The target is a bacterial peptidyl-prolyl cis-trans isomerase: MRSRHRLVRRFMDHFAPELMTKAVMDTDAGQITLELFDADAPNTVANFVKLAKDGFYDGLAFHRVIDGFMAQGGCPNSREGAKGMAGTGGPGYTIDCEINSQKHQAGTLSMAHAGRNTGGSQFFICHEAQPHLDGVHTVFGLTGDMGVVLALKNGSKIKTVTISD

The starting design was a 66-residue minibinder: MREELKRRLEELMRKYRTDEEARKEFDKLATEFIEEFLRRKKEGEVDEEDEEAYKKVASFLILFPF

Predicted complex (target, then binder):
């Protein structure tokens, strides 16, 4: 039953892209539209969607951006006035990895973690292909808005993350 | 100089989870290392040892302590 549902959803994502879950991340550098891979990483996408709808990401920063590599954000300790060090926080729980066949390419949205099955809220968006991360991090989305992604800097703010499904 | 930086980064990786000052220094040095590696790679100036060091450092930067 669940396998049939997942297969149908993957088929729909491929042939009917307007039915896919999308997120619009509004940042200091502009808007990033993310296609979310519901079929490949259902729990990871559900977690990201829940956190976005709860306003968890609002006001957080991309605390680690390295040109030619990736932009990383989603840490609650990156909020202005937070007491912890940016990069050390999460949502108070972890989720399991959902390793799949998606590759780390330019614009890939993938889950950061502190080891297998320790992801929480932190994510990164790749600047370029990072094949050494394939099979290690859950790929759960993709954007084509590379102009905005490459304009993100350390400290760039996430204003809002709006979900359309 | 490159070897000295690689050894320092490995030392900081061992302290990363338990030493806040090591985390701050690692993030700074790793960023510098990766930026320099990518510049040198575009110029064809990296070898296999440099590639392996990049993979270790870049993968470690995606990690975070709880």
């Amino acid at each position: 039953m669940r396998s049939r549902h997942r297969l149908v959803r993957r088929f729909m994502d491929h042939f009917a892209p307007e039915l896919m879950t999308k997120a619009v991340m509004d940042t200091d550098a502009g808007q990033i539209t993310l296609e979310l891979f519901d079929a490949d990483a259902p729990n990871t996408v559900a977690n990201f969607v829940k956190l976005a709808k709860d306003g968890f990401y609002d006001g957080l920063a991309f605390h680690r951006v390295i040109d030619g590599f990736m932009a990383q954000g989603g840490c609650p300790n990156s909020r202005e006035g937070a007491k912890g060090m940016a990069g050390t926080g999460g949502p108070g729980y972890t989720i399991d990895c959902e390793i799949n066949s998606q590759k780390h390419q330019a614009g890939t949205l993938s889950m950061a973690h502190a080891g297998r099955n320790t992801g929480g809220s932190q994510f990164f968006i790749c600047h370029e292909a990072q094949p050494h991360l394939d099979g290690v991090h859950t790929v759960f989305g993709l954007t084509g808005d590379m102009g905005v992604v490459l304009a993100l800097k350390n400290g760039s703010k996430i204003k809002t993350v709006t979900i359309s499904d | 100089m490159r070897e000295e930086l690689k050894r320092r980064l490995e030392e900081l990786m061992r302290k990363y989870r338990t030493d806040e000052e090591a985390r701050k220094e690692f993030d700074k040095l790793a960023t510098e290392f990766i930026e320099e590696f990518l510049r040198r790679k575009k110029e064809g100036e990296v070898d296999e040892e440099d590639e392996e060091a990049y993979k270790k450092v870049a993968s470690f930067l995606i990690l975070f302590p709880f």

The site combined hydrophobic strand residues of the target (Ile66, Phe69, Met70, Phe124) with its charged Arg64, a loop through Ala112, His113 and Ala114, and a helix bearing His132. The binder met it mainly with its second and third helices and its C-terminal tail. Every structure and binding outcome here was computed, and none was measured.

## Step 1: Asp27, Ile62 and others

p.Glu20Tyr + p.Asp27Pro + p.Tyr54Gln + p.Ile62Val ranked far worse than the start. Binder Asp27 had formed a salt bridge with target Arg64, and binder Ile62 had nestled among the target's Phe69, Met70, Ala112, Phe124 and His137. The variant could not be placed reliably. Proline removed the charge and probably strained helix 2, while valine offered less hydrophobic bulk, but their effects could not be separated.

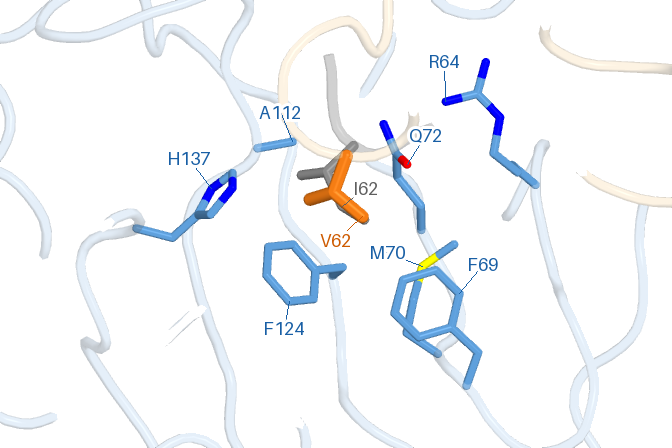
The p.Ile62Val substitution, with the old side chain gray, the new one orange, and target residues including Phe69, Met70 and Phe124 blue. Dashes in these pictures mark polar contacts in a single prediction; the text goes by what most predictions agree on, which may be fewer bonds.

## Step 2: Charges and a tryptophan

p.Ile34Trp + p.Tyr54Glu + p.Leu61Arg + p.Phe64Asp was predicted to impair binding severely. Binder Ile34 had rested against target Ile66 and Phe69, and binder Phe64 against the target's His113 loop. No convincing pose emerged, perhaps because several largely nonpolar contact residues became charged, and charges are costly to bury.

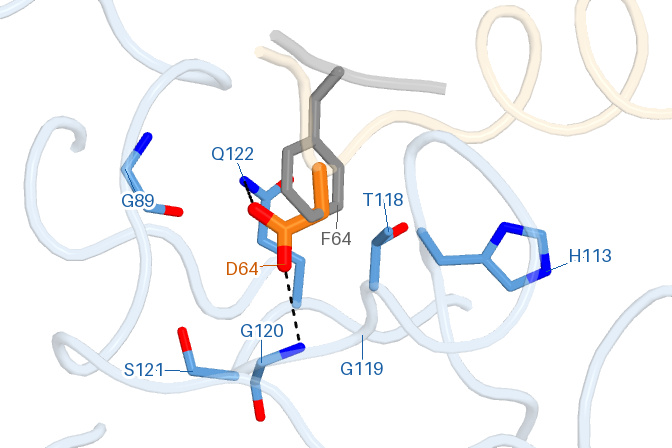
Binder p.Phe64Asp beside target His113, Thr118 and Gln122.

## Step 3: Helix 2 and the tail

p.Thr31Val + p.Glu43Lys + p.Phe64Pro + p.Phe66Arg was less likely to bind than the start, by the model. Binder Thr31 had touched target Ile66, and binder Phe64 had shared a backbone hydrogen bond with target His113. Proline has no amide hydrogen and restricts the backbone, so the tail may have rearranged, but the uncertain pose left the cause open.

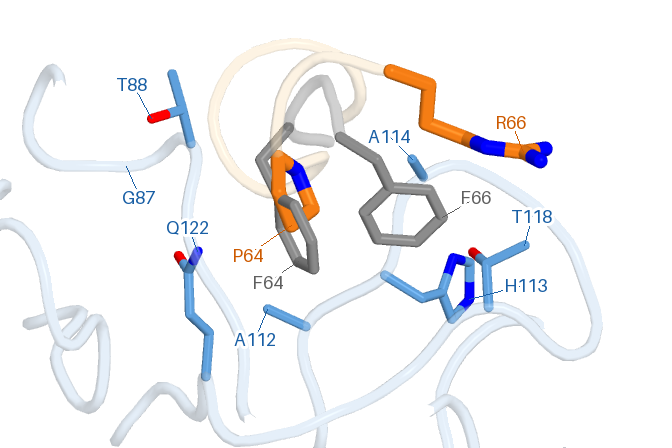
Binder p.Phe64Pro + p.Phe66Arg near target Thr88, His113 and Ala114.

## Step 4: Thr31 and the C-terminal end

p.Thr31Asp + p.Leu61Phe + p.Phe64Met + p.Phe66Pro ranked much worse. Binder Leu61 had lain against target Arg64 and hydrogen-bonded to it through the backbone. With no dependable pose, I could only suspect that a ring fitted poorly there, or that the new aspartate was a poor neighbour for the target's hydrophobic Ile66.

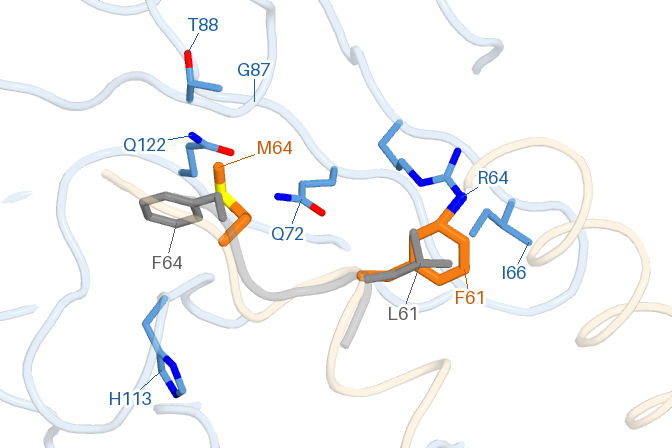
Binder p.Leu61Phe + p.Phe64Met with target Arg64, Ile66 and His113.

## Step 5: Arg17, Tyr54 and two glutamates

p.Arg17Glu + p.Glu20Gln + p.Glu35Phe + p.Tyr54Ile was expected to hurt badly. Binder Arg17 had hydrogen-bonded to the backbone of target Ala114, while binder Tyr54 had bonded to target Gln130 and leaned on His132. Both original glutamates had only grazed the target. Losing the arginine and tyrosine hydrogen bonds was a plausible cause, although the new complex was too uncertain to confirm it.

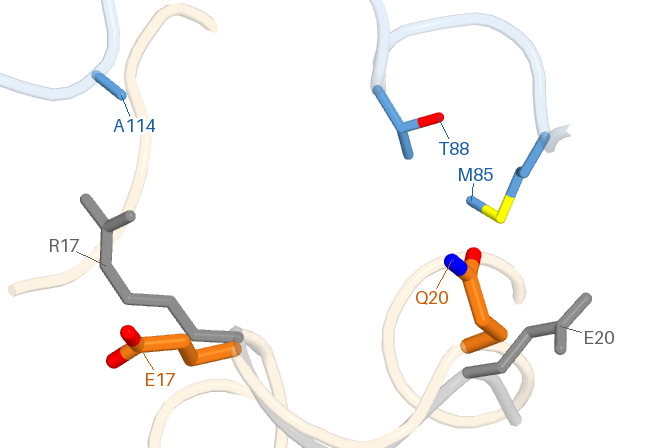
Binder p.Arg17Glu + p.Glu20Gln, laid onto the earlier design's pose, near target Met85, Thr88 and Ala114.

## Step 6: Along helix 2, with Phe64

p.Lys28Arg + p.Thr31Asp + p.Ile34Val + p.Phe64Pro ranked worse than the start. Binder Lys28 had made no lasting contact, whereas Thr31 and Ile34 had both met target Ile66. The variant had no trustworthy placement. Aspartate beside that hydrophobic residue was again a suspect, though it was never tested alone.

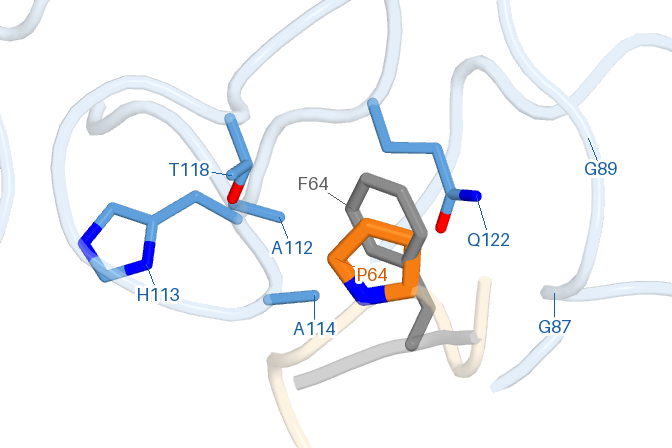
Binder p.Phe64Pro against target Ala112, His113 and Ala114.

## Step 7: Lysine at position 59

On its own, p.Ser59Lys was predicted to impair binding. The serine had brushed target His132 and Leu133, and the lysine just reached target Leu133 and Val136. Such faint contacts did not explain the loss.

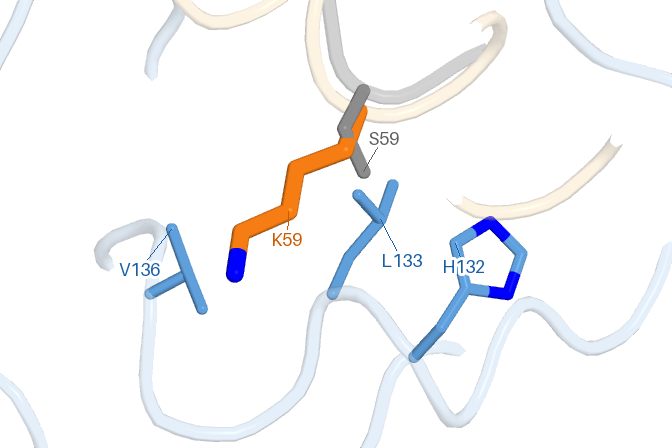
Binder p.Ser59Lys near target His132, Leu133 and Val136.

## Step 8: Tryptophan at position 61

p.Leu61Trp made the design less likely to bind, by the model. Leucine had fitted against target Arg64, and with tryptophan the binder no longer had a well-defined position. This single change suggested that the spot suited a moderate aliphatic side chain, consistent with the arginine and phenylalanine variants of steps 2 and 4.

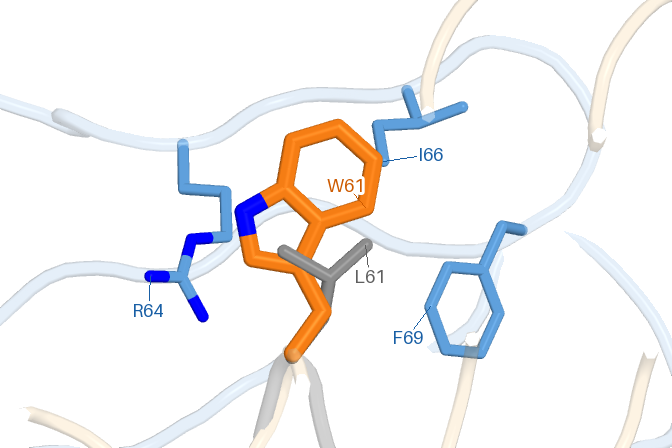
Binder p.Leu61Trp beside target Arg64, Ile66 and Phe69.

## Step 9: Larger side chains

p.Glu35Arg + p.Leu38Tyr + p.Ile62Phe + p.Phe66Tyr ranked far worse. Binder Leu38 had sat against target Gly68, and binder Ile62 in the hydrophobic pocket around target Phe124. Aromatic rings may have crowded either place, but there was no reliable pose to check.

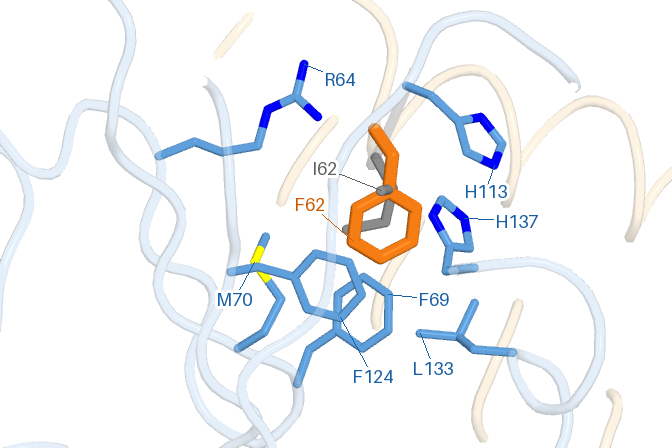
Binder p.Ile62Phe among target Phe69, Met70, Phe124 and His137.

## Step 10: Serine at position 58

p.Ala58Ser was predicted to improve binding, and this design became the current lead. The serine, in helix 3, kept alanine's contact with target Phe69 and added a hydrogen bond to target His132. That bond was the likely source of the gain, since a hydroxyl can reach a polar partner with little extra bulk.

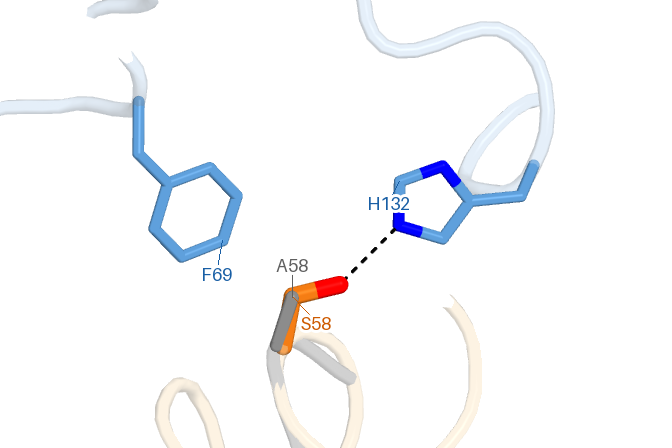
Binder p.Ala58Ser with target Phe69 and His132.

## Step 11: Phenylalanine at position 58

p.Ser58Phe ranked far worse than the current lead. It removed the hydroxyl that had bonded to target His132, and no credible complex was found. Because alanine had been tolerated without that bond, crowding near target Phe69 probably contributed too.

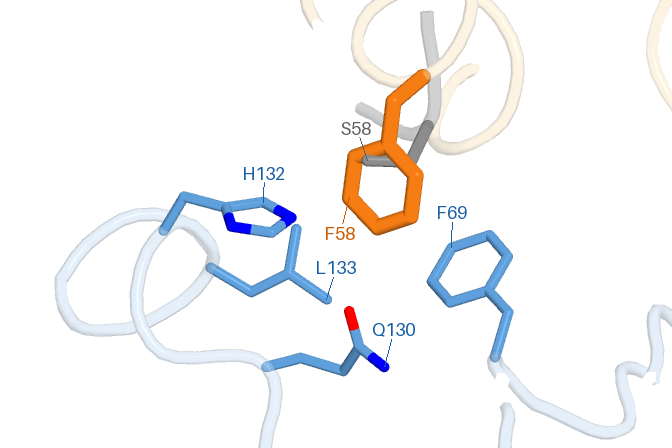
Binder p.Ser58Phe near target Phe69, Gln130, His132 and Leu133.

## Step 12: Isoleucines and phenylalanines

p.Ile34Asn + p.Ile62Met + p.Phe64Glu + p.Phe66Trp was expected to hurt greatly. In the current lead, Ile34 had covered target Ile66 and Phe69, Ile62 had occupied the pocket, and both tail phenylalanines had touched target Ala114. The variant's position was unresolved. Polar replacements at binder positions 34 and 64 may have weakened the packing, as might a more flexible side chain in the pocket.

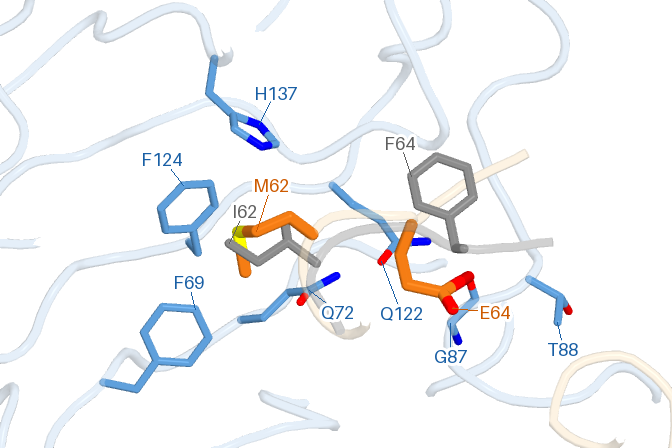
Binder p.Ile62Met + p.Phe64Glu with target Phe69, Gln122, Phe124 and His137.

## Step 13: Glutamate at position 55

p.Lys55Glu ranked about level with the current lead and was not adopted. Lysine and glutamate both lay against target His132, which suggested that this contact depended little on the sign of the charge.

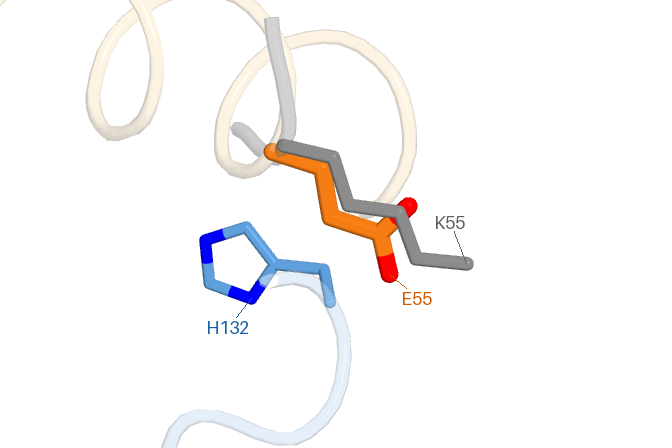
Binder p.Lys55Glu beside target His132.

## Step 14: Two lysines and the tail

p.Lys15Leu + p.Lys55Glu + p.Leu63Ser + p.Phe64Pro was more likely to bind, by the model, and all four substitutions joined Ser58 in the current lead. Binder position 15 had no steady contact either way, and position 55 stayed against target His132.

The main change was in the tail. Binder Leu63 had simply rested on target His113 and Ala114, whereas Ser63 touched His113 and hydrogen-bonded both to it and to the backbone of target Gly115. Binder Ile62 lost its contact with target Ala112 but gained a backbone-to-backbone bond with His113. Binder Pro64 only skimmed the loop that phenylalanine had covered. Hydrogen bonds seemed to compensate for lost packing, and the same proline had appeared in steps 3 and 6 with different partners, so its effect may have depended on context.

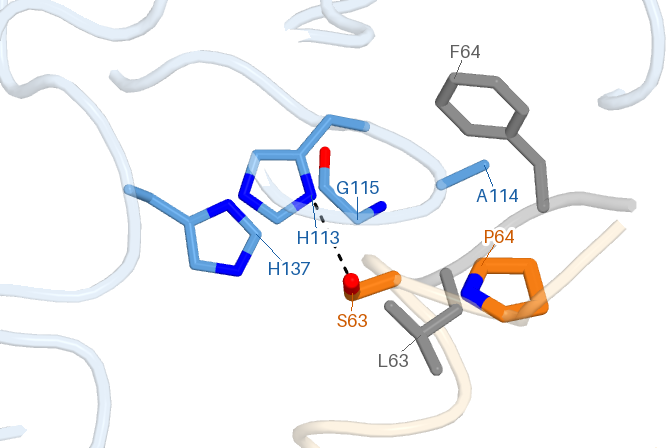
Binder p.Leu63Ser + p.Phe64Pro, with the old binder laid onto the new pose, near target His113, Ala114 and Gly115.

## Step 15: Leucine at position 63

The reversion p.Ser63Leu was predicted to impair binding sharply. Leucine again rested on target His113 and Ala114, but the serine's hydrogen bonds disappeared, along with the backbone bond between binder Ile62 and target His113. This isolated Ser63 as important in the proline-containing tail, probably because it held the chain against the target loop. The serine stayed.

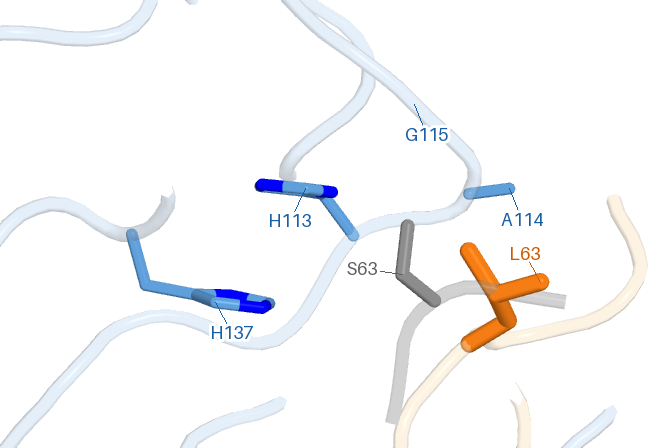
Binder p.Ser63Leu beside target His113, Ala114 and Gly115.

## Step 16: Helices 2 and 3

p.Ala30Gly + p.Ile34Val + p.Ser58Thr + p.Phe60Ile ranked better and was carried forward. Binder Thr58 preserved the contact with target Phe69 and the hydrogen bond to His132, while binder Val34 kept target Ile66 but no longer reached Phe69. Binder positions 30 and 60 had no persistent target contact before or after. Elsewhere, the backbone of binder Ile62 exchanged its bond to target His113 for one to Gln72, and binder Phe66 lost its packing against target Ala114. These mixed changes did not clearly explain the gain, and no single substitution could be credited.

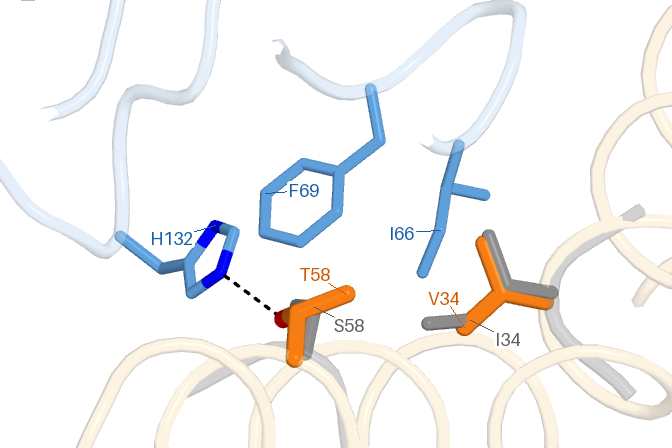
Binder p.Ile34Val + p.Ser58Thr with target Ile66, Phe69 and His132.

## The final design

The design from step 16 was the best overall, ranking far better than the start with a confidently predicted interface. Its net changes were p.Lys15Leu + p.Ala30Gly + p.Ile34Val + p.Lys55Glu + p.Ala58Thr + p.Phe60Ile + p.Leu63Ser + p.Phe64Pro.

Its sequence was: MREELKRRLEELMRLYRTDEEARKEFDKLGTEFVEEFLRRKKEGEVDEEDEEAYEKVTSILISPPF

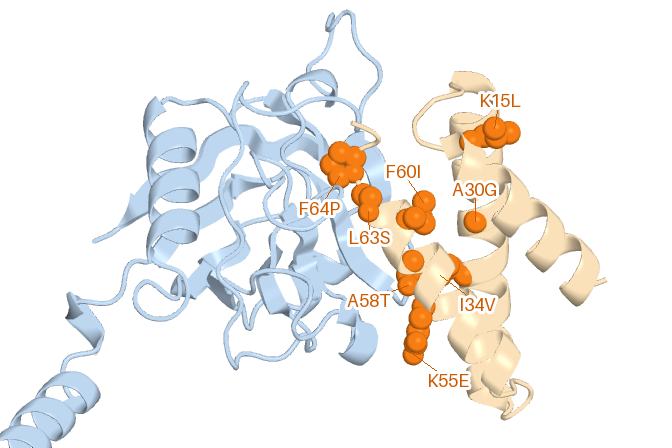
The final complex, with the target pale blue, the binder pale orange, and side chains that differ from the start as orange spheres.

## What this target wants

The predictions favored a hydrophobic centre flanked by small hydrogen-bonding side chains. Single substitutions gave the clearest support, pointing to a small hydroxyl residue at binder position 58 for target His132, serine at 63 for the target's His113 loop (with Pro64 following in the binder), and leucine at 61 against target Arg64.

The best design also retained Ile62 in the pocket around target Phe69 and Phe124, Asp27 paired with target Arg64, Tyr54 bonded to target Gln130, and modest uncharged residues at 31 and 34 over target Ile66. These positions changed only in combinations, so their individual requirements were less certain. Binder position 55 accepted either charge.

The predictions disfavored bulky aromatics at binder positions 58 and 61, lysine at 59, and leucine at 63 next to Pro64. More tentatively, they argued against replacing the binder's Ile62 or putting charges against the target's hydrophobic surface.